The target is the protein component of ribonuclease P from Chitinophagaceae, part of the enzyme that trims precursor tRNAs. Our starting point is a 63-residue helical minibinder. None of these binders was made or tested; structures and outcomes alike are computed.

Target sequence: MAKPFGLGKKEKLKSRKQIDTLFASGKSFTVFPIRVTYRFVSSADEHHAQIGVTVSKRYFKKAVDRNKVKRLLREAYRLQKAELAGQLQQSKLKAYLFFIYTDKTIASFDVFKTAMSACLRKLQNKLATVHEDTV

Starting binder: SPEDEEADKEDFLEAVRMFRLMLSPEKAAQLQRVADRLERKHPGDYASAQDELIPAFFSIAAQ

In silico complex, binder last:
């Protein structure tokens, strides 16, 4: 019975390249109205995400409005973080995530939830691809 | 107000800390120098400093 020996040198090079890409610094993407910048790192003892949030631009001159946007970003993350957190634990990775709000007005919470869900799915897909290739 | 200024300062410093964690050591040091310059450029106005910090981070990260 032939074993799948296709995990040889060529697949290891591909996985190492995907690992290097995953750990690259300064990466970002946007799911309007949220921009995400992120970095994954190997960690011996911390396997979770550390997040930051901010509003972009001077469109929110009042601190109360900026604080409301930041609270909405954190809440949308908190409600939906469980799958990514599980993947980080399984992969023994730490993540640094920074969420930047880019719209001029405060959207409904449903908009925050939907955009955050898409952001987290993109991050989860990046981890799934590397994990699948390196196993 | 003084309370708003202190909250904006805390936000700015948190952004600097998080951005540095996302950069190589050399680029993190560069970001810190930019952050220090922005504090001097916008004395007591950390919201304006932060508005400039964000595009500076992406510019440094793209180098």
């Amino acid at each position: 019975m032939a074993k799948p020996f296709g995990l040889g040198k060529k697949e290891k090079l591909k996985s190492r390249k995907q690992i290097d890409t995953l750990f690259a610094s300064g990466k970002s993407f946007t799911v309007f109205p949220i921009r995400v910048t992120y970095r994954f790192v190997s960690s011996a003892d911390e396997h979770h995400a550390q997040i930051g949030v901010t509003v972009s631009k001077r469109y929110f001159k009042k601190a109360v409005d900026r604080n409301k946007v930041k609270r909405l970003l954190r809440e949308a993350y908190r409600l939906q973080k469980a799958e990514l957190a599980g993947q980080l634990q399984q992969s023994k990775l730490k993540a640094y995530l920074f969420f930047i709000y880019t719209d001029k007005t405060i959207a409904s919470f449903d908009v925050f939830k939907t955009a955050m869900s898409a952001c987290l799915r993109k991050l989860q897909n990046k981890l799934a691809t590397v994990h699948e290739d390196t196993v | 107000s003084p309370e708003d200024e202190e909250a904006d300062k805390e936000d700015f410093l948190e952004a600097v800390r998080m951005f540095r964690l996302m950069l190589s050591p050399e680029k993190a040091a560069q970001l810190q120098r930019v952050a220090d310059r922005l504090e001097r450029k916008h004395p007591g106005d950390y919201a304006s400093a932060q508005d400039e910090l964000i595009p500076a981070f992406f510019s440094i990260a793209a180098q």

The binder lays its first and third helices against the target. Early in helix 1, its D8 and D11 form salt bridges with target R66 and K70. Further along, its A15, M18, F19 and M22 gather around F98 on the target's sheet. From helix 3, binder D51 hydrogen-bonds to a target loop, while F58 rests on the sheet. Each round mutates the running best, initially this design.

Round 1 tries M18V+M22I+A61R. Both methionines touch target F98, and binder A61, in helix 3, touches target G26. Is this variant predicted to bind less or more avidly than the running best?

Result: Much less avidly, by prediction, so the starting design stays. No reliable binding pose emerges. Two beta-branched side chains might fit helix 1 poorly, but the three mutations cannot be separated here.

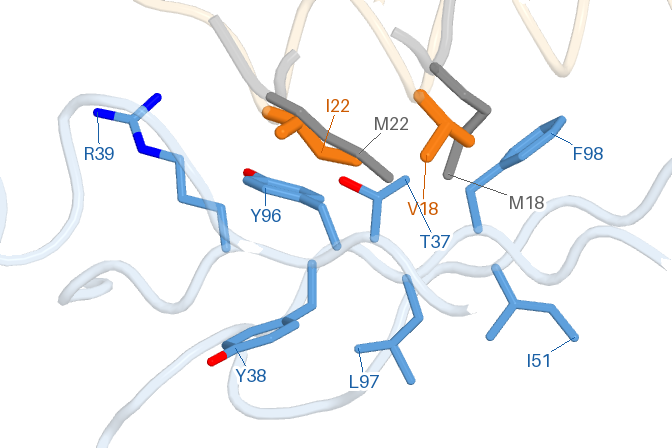
M22I and M18V near target T37, Y96 and F98, with old side chains in gray, new ones in orange and target residues in blue. The close-ups each come from a single predicted structure, whose polar contacts are dashed; the discussion ignores those that don't recur across predictions.

Round 2 tries A29K+Q50E. Binder A29, in helix 2, has no lasting target contact, while its Q50, in helix 3, hydrogen-bonds to target T54. Could the pair boost binding?

Result: Yes, predicted binding improves, and both mutations carry forward. K29 also stays off the target, E50 keeps the hydrogen bond, and binder M22 loses a backbone bond to target G26. The contacts show no clear cause, though an added negative charge plausibly suits this basic surface.

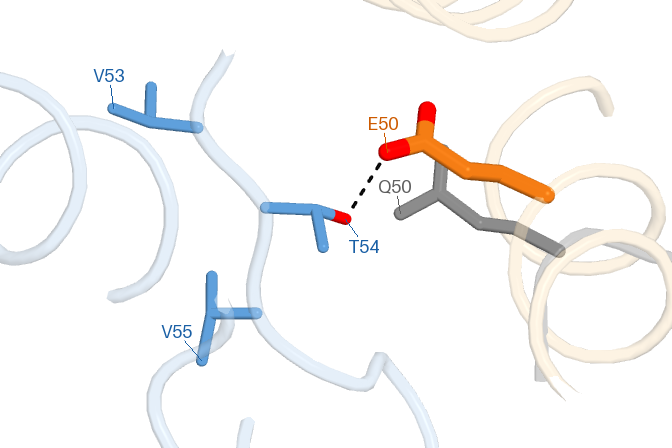
Q50E beside target V53, T54 and V55.

Round 3 tries D8E+M18V+A61R. Binder D8 pairs with target R66, M18 lies against target Q50, I51 and F98, and A61 only grazes target G26. Does the combination help or hurt?

Result: It helps predicted binding, and all three join the running best. E8 keeps its salt bridge, V18 retains target F98, and R61 hydrogen-bonds to target S28 and T37. Binder D4 and D11 gain bonds to target N67 and R74 respectively, while L23 loses one to target R39. The added polar contacts may explain the gain. Suspicion for round 1 now falls on M22I, although the background differs.

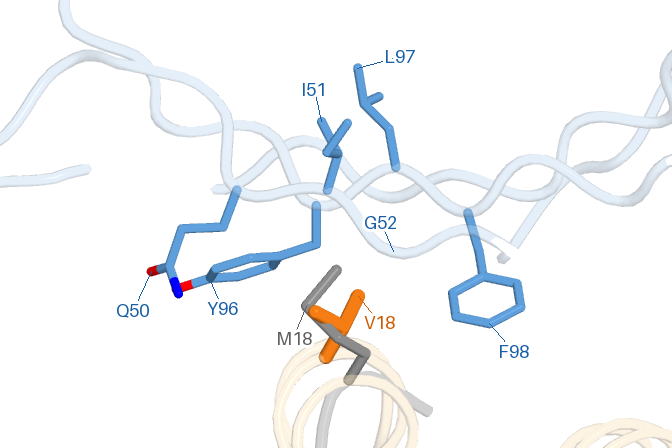
M18V near target Q50, I51 and F98.

Round 4 tries A15I+F58N. Binder A15 touches target F98, and F58 covers target R35, T37 and I100. Is the interaction likely to be reinforced?

Result: No, it is predicted to be badly undermined. I15 still meets target F98, but N58 makes no lasting contact, and binder V18 slips off that same ring. Losing the aromatic cover at position 58 is a plausible cause, as is crowding by the larger I15.

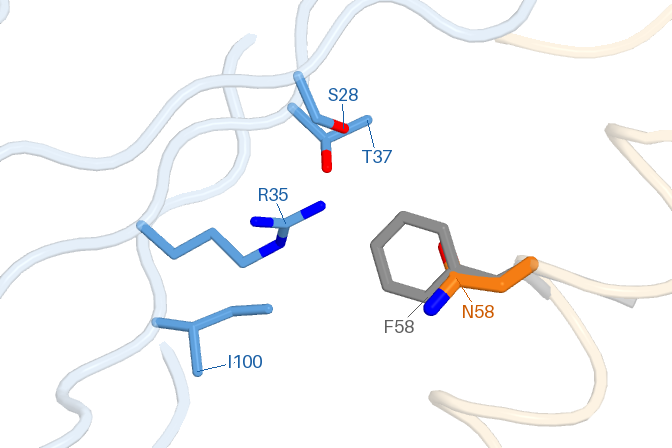
F58N near target R35, T37 and I100.

Round 5 tries E8S+D11P+D45E. All three binder acids form salt bridges: E8 with target R66, D11 with target K70 and R74, and the loop residue D45 with target K57. Should we expect weaker or stronger binding?

Result: Far weaker in the prediction, with no dependable pose. Helix 1 gives up two charges, and proline, which lacks a backbone NH, probably distorts it too.

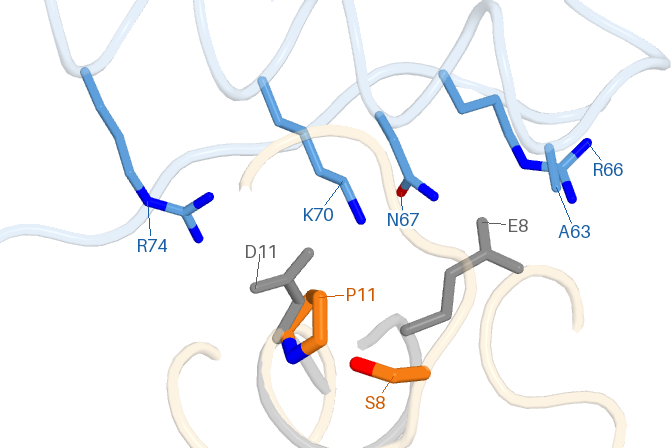
D11P and E8S overlaid on the earlier design's pose, near target R66, K70 and R74.

Round 6 tries E8D+L23V. Binder E8 pairs with target R66, and L23, in the loop after helix 1, brushes target R39. Could these smaller side chains boost binding?

Result: No, predicted binding falls sharply. Both new residues keep those contacts, but binder D4, E14 and A47 lose their links to target N67, R74 and R66 respectively. The shorter acid may shift helix 1, or valine may reshape the loop.

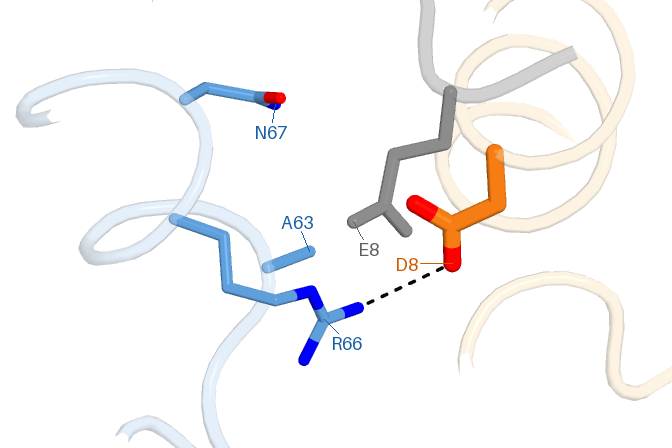
E8D beside target A63, R66 and N67.

Round 7 tries E8L+L23M, changing the same partners of target R66 and R39. Does this pair help or hurt?

Result: It hurts predicted binding severely, and the binder cannot be placed with confidence. Leucine cannot form a salt bridge with arginine, which may matter, though the loop mutation could contribute.

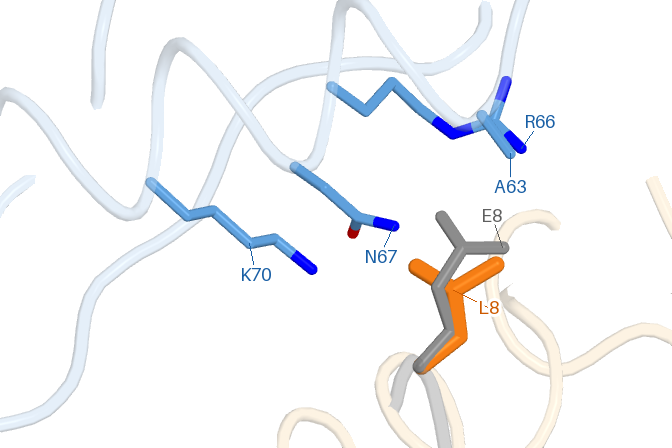
E8L overlaid on the earlier design's pose, near target R66, N67 and K70.

Round 8 tries E8D+E50M. Binder E8 pairs with target R66, while E50 both hydrogen-bonds to target T54 and forms a salt bridge with target K70. Are these mutations likely to reinforce the interaction?

Result: No, the modelled interaction is much weaker. D8 reaches both target R66 and K70, but M50 merely leans on target T54, and binder M22 loses target F98. The new salt bridge apparently cannot make up for those losses.

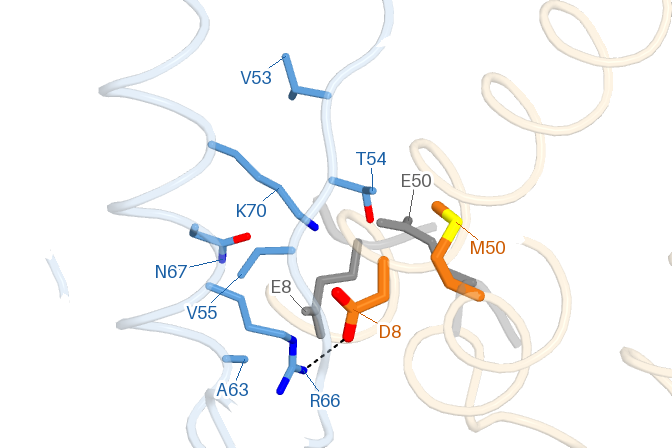
E8D and E50M near target T54, R66 and K70.

Round 9 tries F19Y+F57Y. Binder F19 sits against target F98, and F57, in helix 3, skims target T37. With a hydroxyl added to each ring, is binding expected to be less or more avid?

Result: Much less avid, by prediction, and no convincing pose is found. A hydroxyl is costly to bury without a hydrogen-bond partner, so either might disturb the interface or the binder's own core.

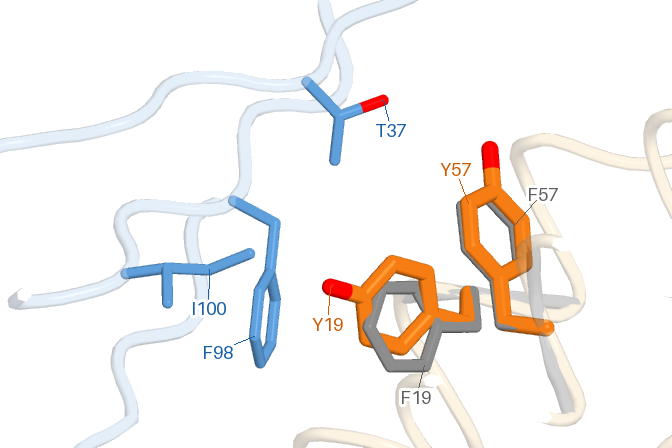
F19Y and F57Y overlaid on the earlier design's pose, near target T37, F98 and I100.

Round 10 tries M22S+E50L. Binder M22 nestles among target T37, R39, Y96, L97 and F98, and E50 bonds to target T54 and K70. Could this pair strengthen binding?

Result: No, computed binding drops steeply, leaving the pose uncertain. Serine is probably too small to fill the methionine's place, and leucine can make neither of the glutamate's polar bonds.

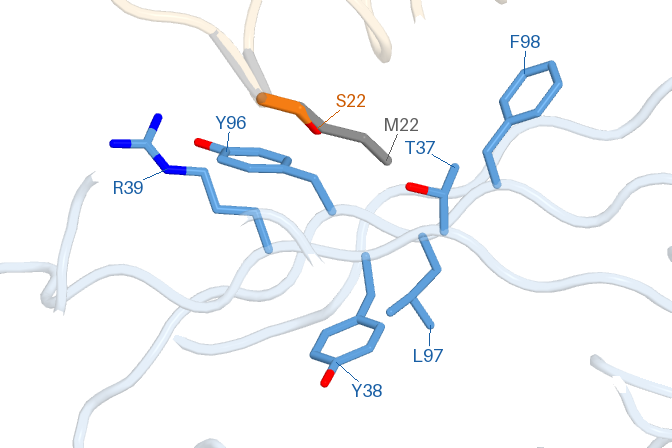
M22S overlaid on the earlier design's pose, among target T37, R39, Y96 and F98.

Round 11 tries V18Y+M22W+I54L. All three binder residues touch target F98, and I54, in helix 3, also meets target T54. Does the set help or hurt?

Result: It hurts greatly in the prediction, with no trustworthy pose. Two large aromatics a helical turn apart may be too bulky for helix 1 to lie against the sheet. The role of I54L is unknown.

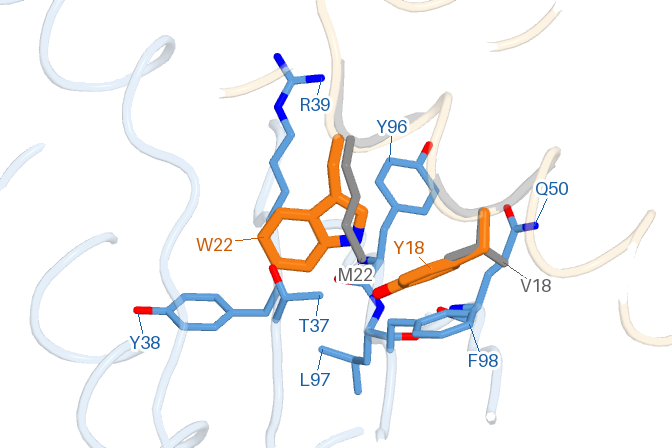
M22W and V18Y overlaid on the earlier design's pose, near target Q50, Y96 and F98.

Round 12 tries E14K+D51E. Binder E14, in helix 1, pairs with target R74, and D51 hydrogen-bonds to target S56 and the backbone of K57 and R58. Is a firmer interaction likely?

Result: No, a far weaker one is predicted. K14 loses the salt bridge and just grazes target I51. E51 keeps its bonds except the one to target R58, and binder M22 loses target F98. Placing a positive charge near an arginine seems the likelier problem, though the longer acid may also fit the loop less well.

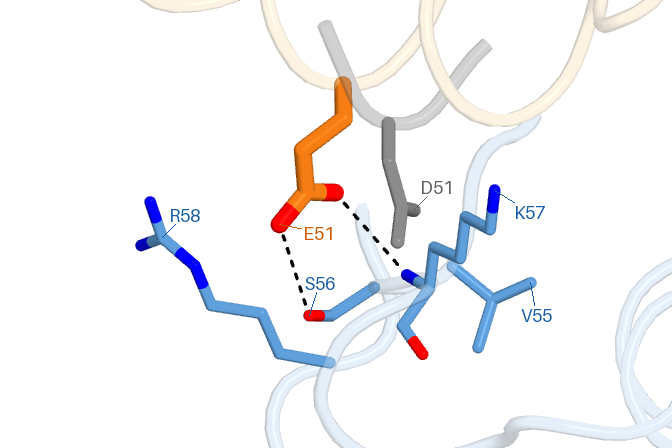
D51E beside target S56, K57 and R58.

Round 13 tries D4T+L23D+D45W. Binder D4 touches target A63 and hydrogen-bonds to N67, L23 brushes target R39, and D45 pairs with target K57. Will the modelled variant bind less or more avidly?

Result: Far less avidly in the model, without a settled pose. Removing two acids that have partners probably costs more than a new acid near target R39 can return.

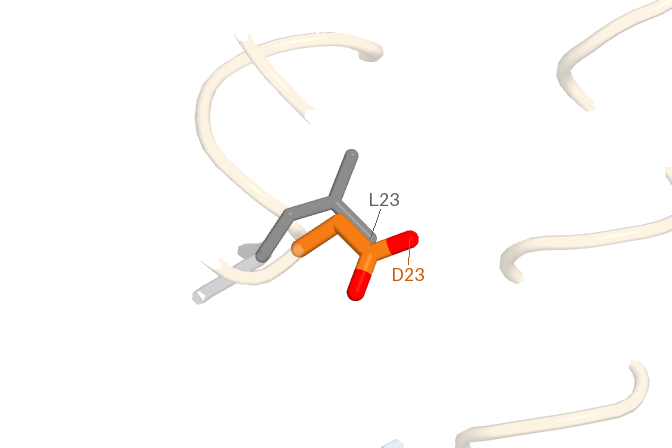
L23D overlaid on the earlier design's pose, with no target residue close enough to draw.

Round 14 tries V18M+F58E. Binder V18 touches target F98, and F58 lies over target R35, T37 and I100. Could these mutations boost binding?

Result: No, predicted binding is reduced. M18 meets target Q50, I51 and Y96 in place of F98. E58 trades the ring's contacts for a salt bridge with target R35, which now also has the like-charged binder R61 nearby. Binder E14 and E50 lose their salt bridges, so the new charge pair seems to be insufficient compensation.

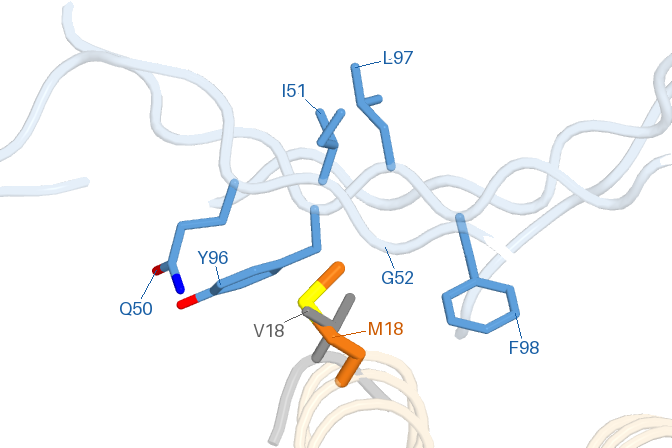
V18M near target Q50, I51, Y96 and F98.

Round 15 tries M22I+D45N+S48D. Binder M22 sits on the target's sheet, while D45 forms a salt bridge with target K57 and S48, in helix 3, hydrogen-bonds to that lysine. Does the trio help or hurt?

Result: It hurts predicted binding heavily. D48 takes over the salt bridge as N45 all but lets go. I22 gains target Y38 but loses L97 and F98, and binder D51 loses its bond to target R58. Together with round 1, this suggests that branched isoleucine cannot match methionine's flexible reach, though neither round isolates it.

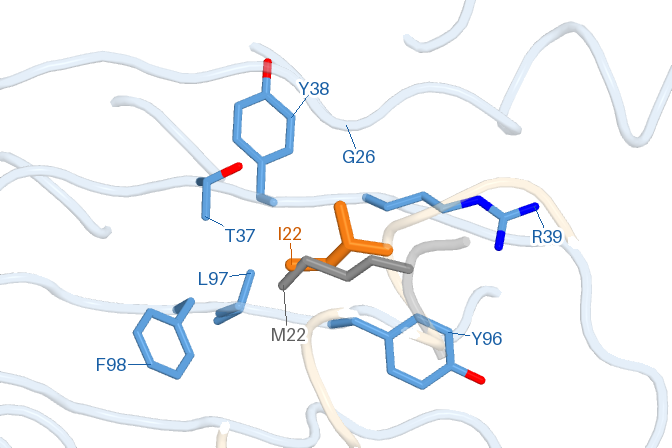
M22I among target T37, Y38, R39, Y96 and F98.

Round 16 tries L23E+E50M. Binder L23 lightly touches target R39, and E50 bonds to target T54 and K70. Is the pair likely to reinforce the interaction?

Result: No, it is predicted to weaken it. E23 forms no salt bridge with target R39, M50 only rests against target T54, and binder V18 and M22 both leave target F98. As in round 8, the acid at binder position 8 picks up target K70, apparently a poor substitute for the bonds of E50.

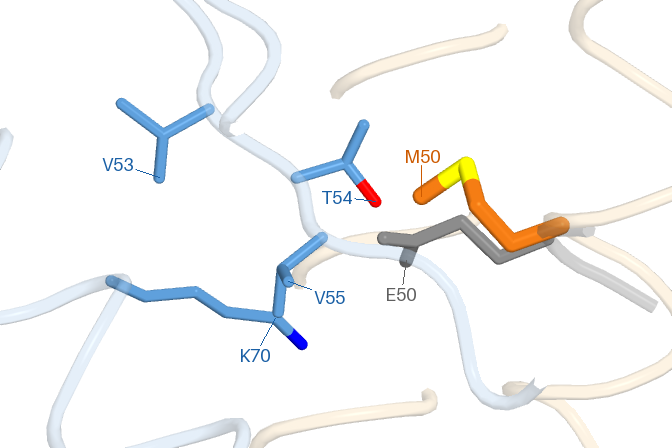
E50M near target T54 and K70.

Round 17 tries M22L+D51Q. Binder M22 spans the sheet from target T37 to F98, and D51 holds the target loop from S56 to R58. Is this variant expected to bind less or more avidly?

Result: Much less avidly, by prediction, and its placement is unresolved. Leucine may be the wrong shape for the sheet, and glutamine is longer than aspartate and lacks its charge. Either could be responsible.

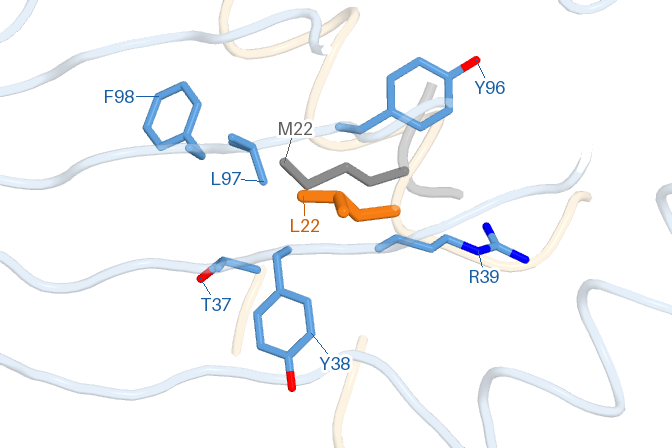
M22L overlaid on the earlier design's pose, among target T37, R39, Y96 and F98.

Round 18 tries L21G+I54V. Binder L21, in helix 1, touches target Y96 and hydrogen-bonds through its backbone to target R39. Binder I54 contacts target T54 and F98. Could trimming both side chains boost binding?

Result: Yes, predicted binding improves, and both mutations are kept. G21 retains the backbone bond and V54 retains target F98, while their other contacts go, as does the bond from binder D51 to target R58. Binder E14 now touches target G52, and V18 adds target Q50 and I51. Less bulk may let helix 1 settle closer to the sheet, though neither mutation can take the credit alone.

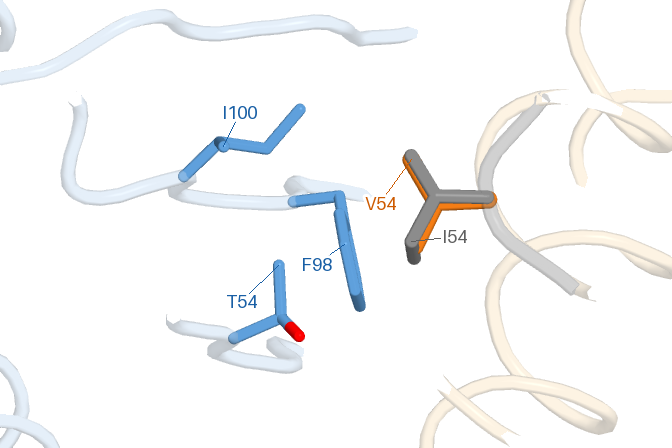
I54V near target T54, F98 and I100.

The overall best design carries D8E+M18V+L21G+A29K+Q50E+I54V+A61R, from rounds 2, 3 and 18. It is predicted to bind far better than the start, with a confidently modelled interface.

Final binder: SPEDEEAEKEDFLEAVRVFRGMLSPEKAKQLQRVADRLERKHPGDYASAEDELVPAFFSIRAQ

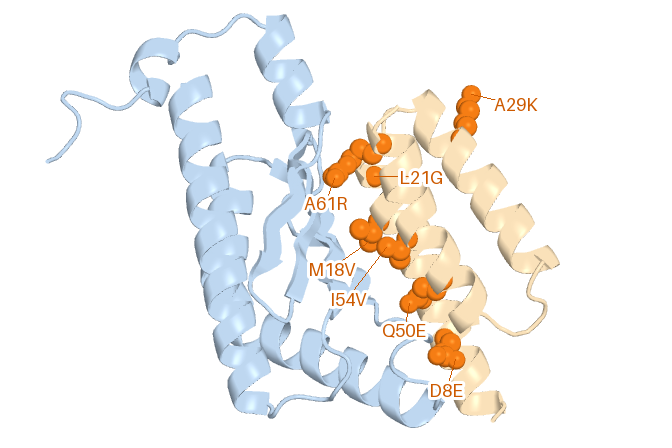
The final complex, with the target in pale blue, the binder in pale orange and side chains that differ from the start as orange spheres.

So what does this target want? The predictions favor acids facing its basic helix: binder E8 for target R66, D11 for K70 and R74, E14 for R74, and E50 for K70 and nearby T54. They also favor a short acid at binder position 51 against the target's S56 and K57 loop, supported by binder D45 and S48.

On the sheet, they favor closely fitted hydrophobic side chains. The binder's small A15, V18 and V54 surround target F98 together with aromatic F19 and flexible M22, while G21 reaches target R39 through its backbone alone. Binder F58 covers target R35, T37 and I100, and the long, polar R61 bonds to target G26, S28 and T37.

Because mutations always came in groups, the warnings are inferences. The predictions disfavor designs that replace binder M22 or F58, neutralize or reverse the interface acids, put proline in helix 1, or crowd target F98 with larger side chains.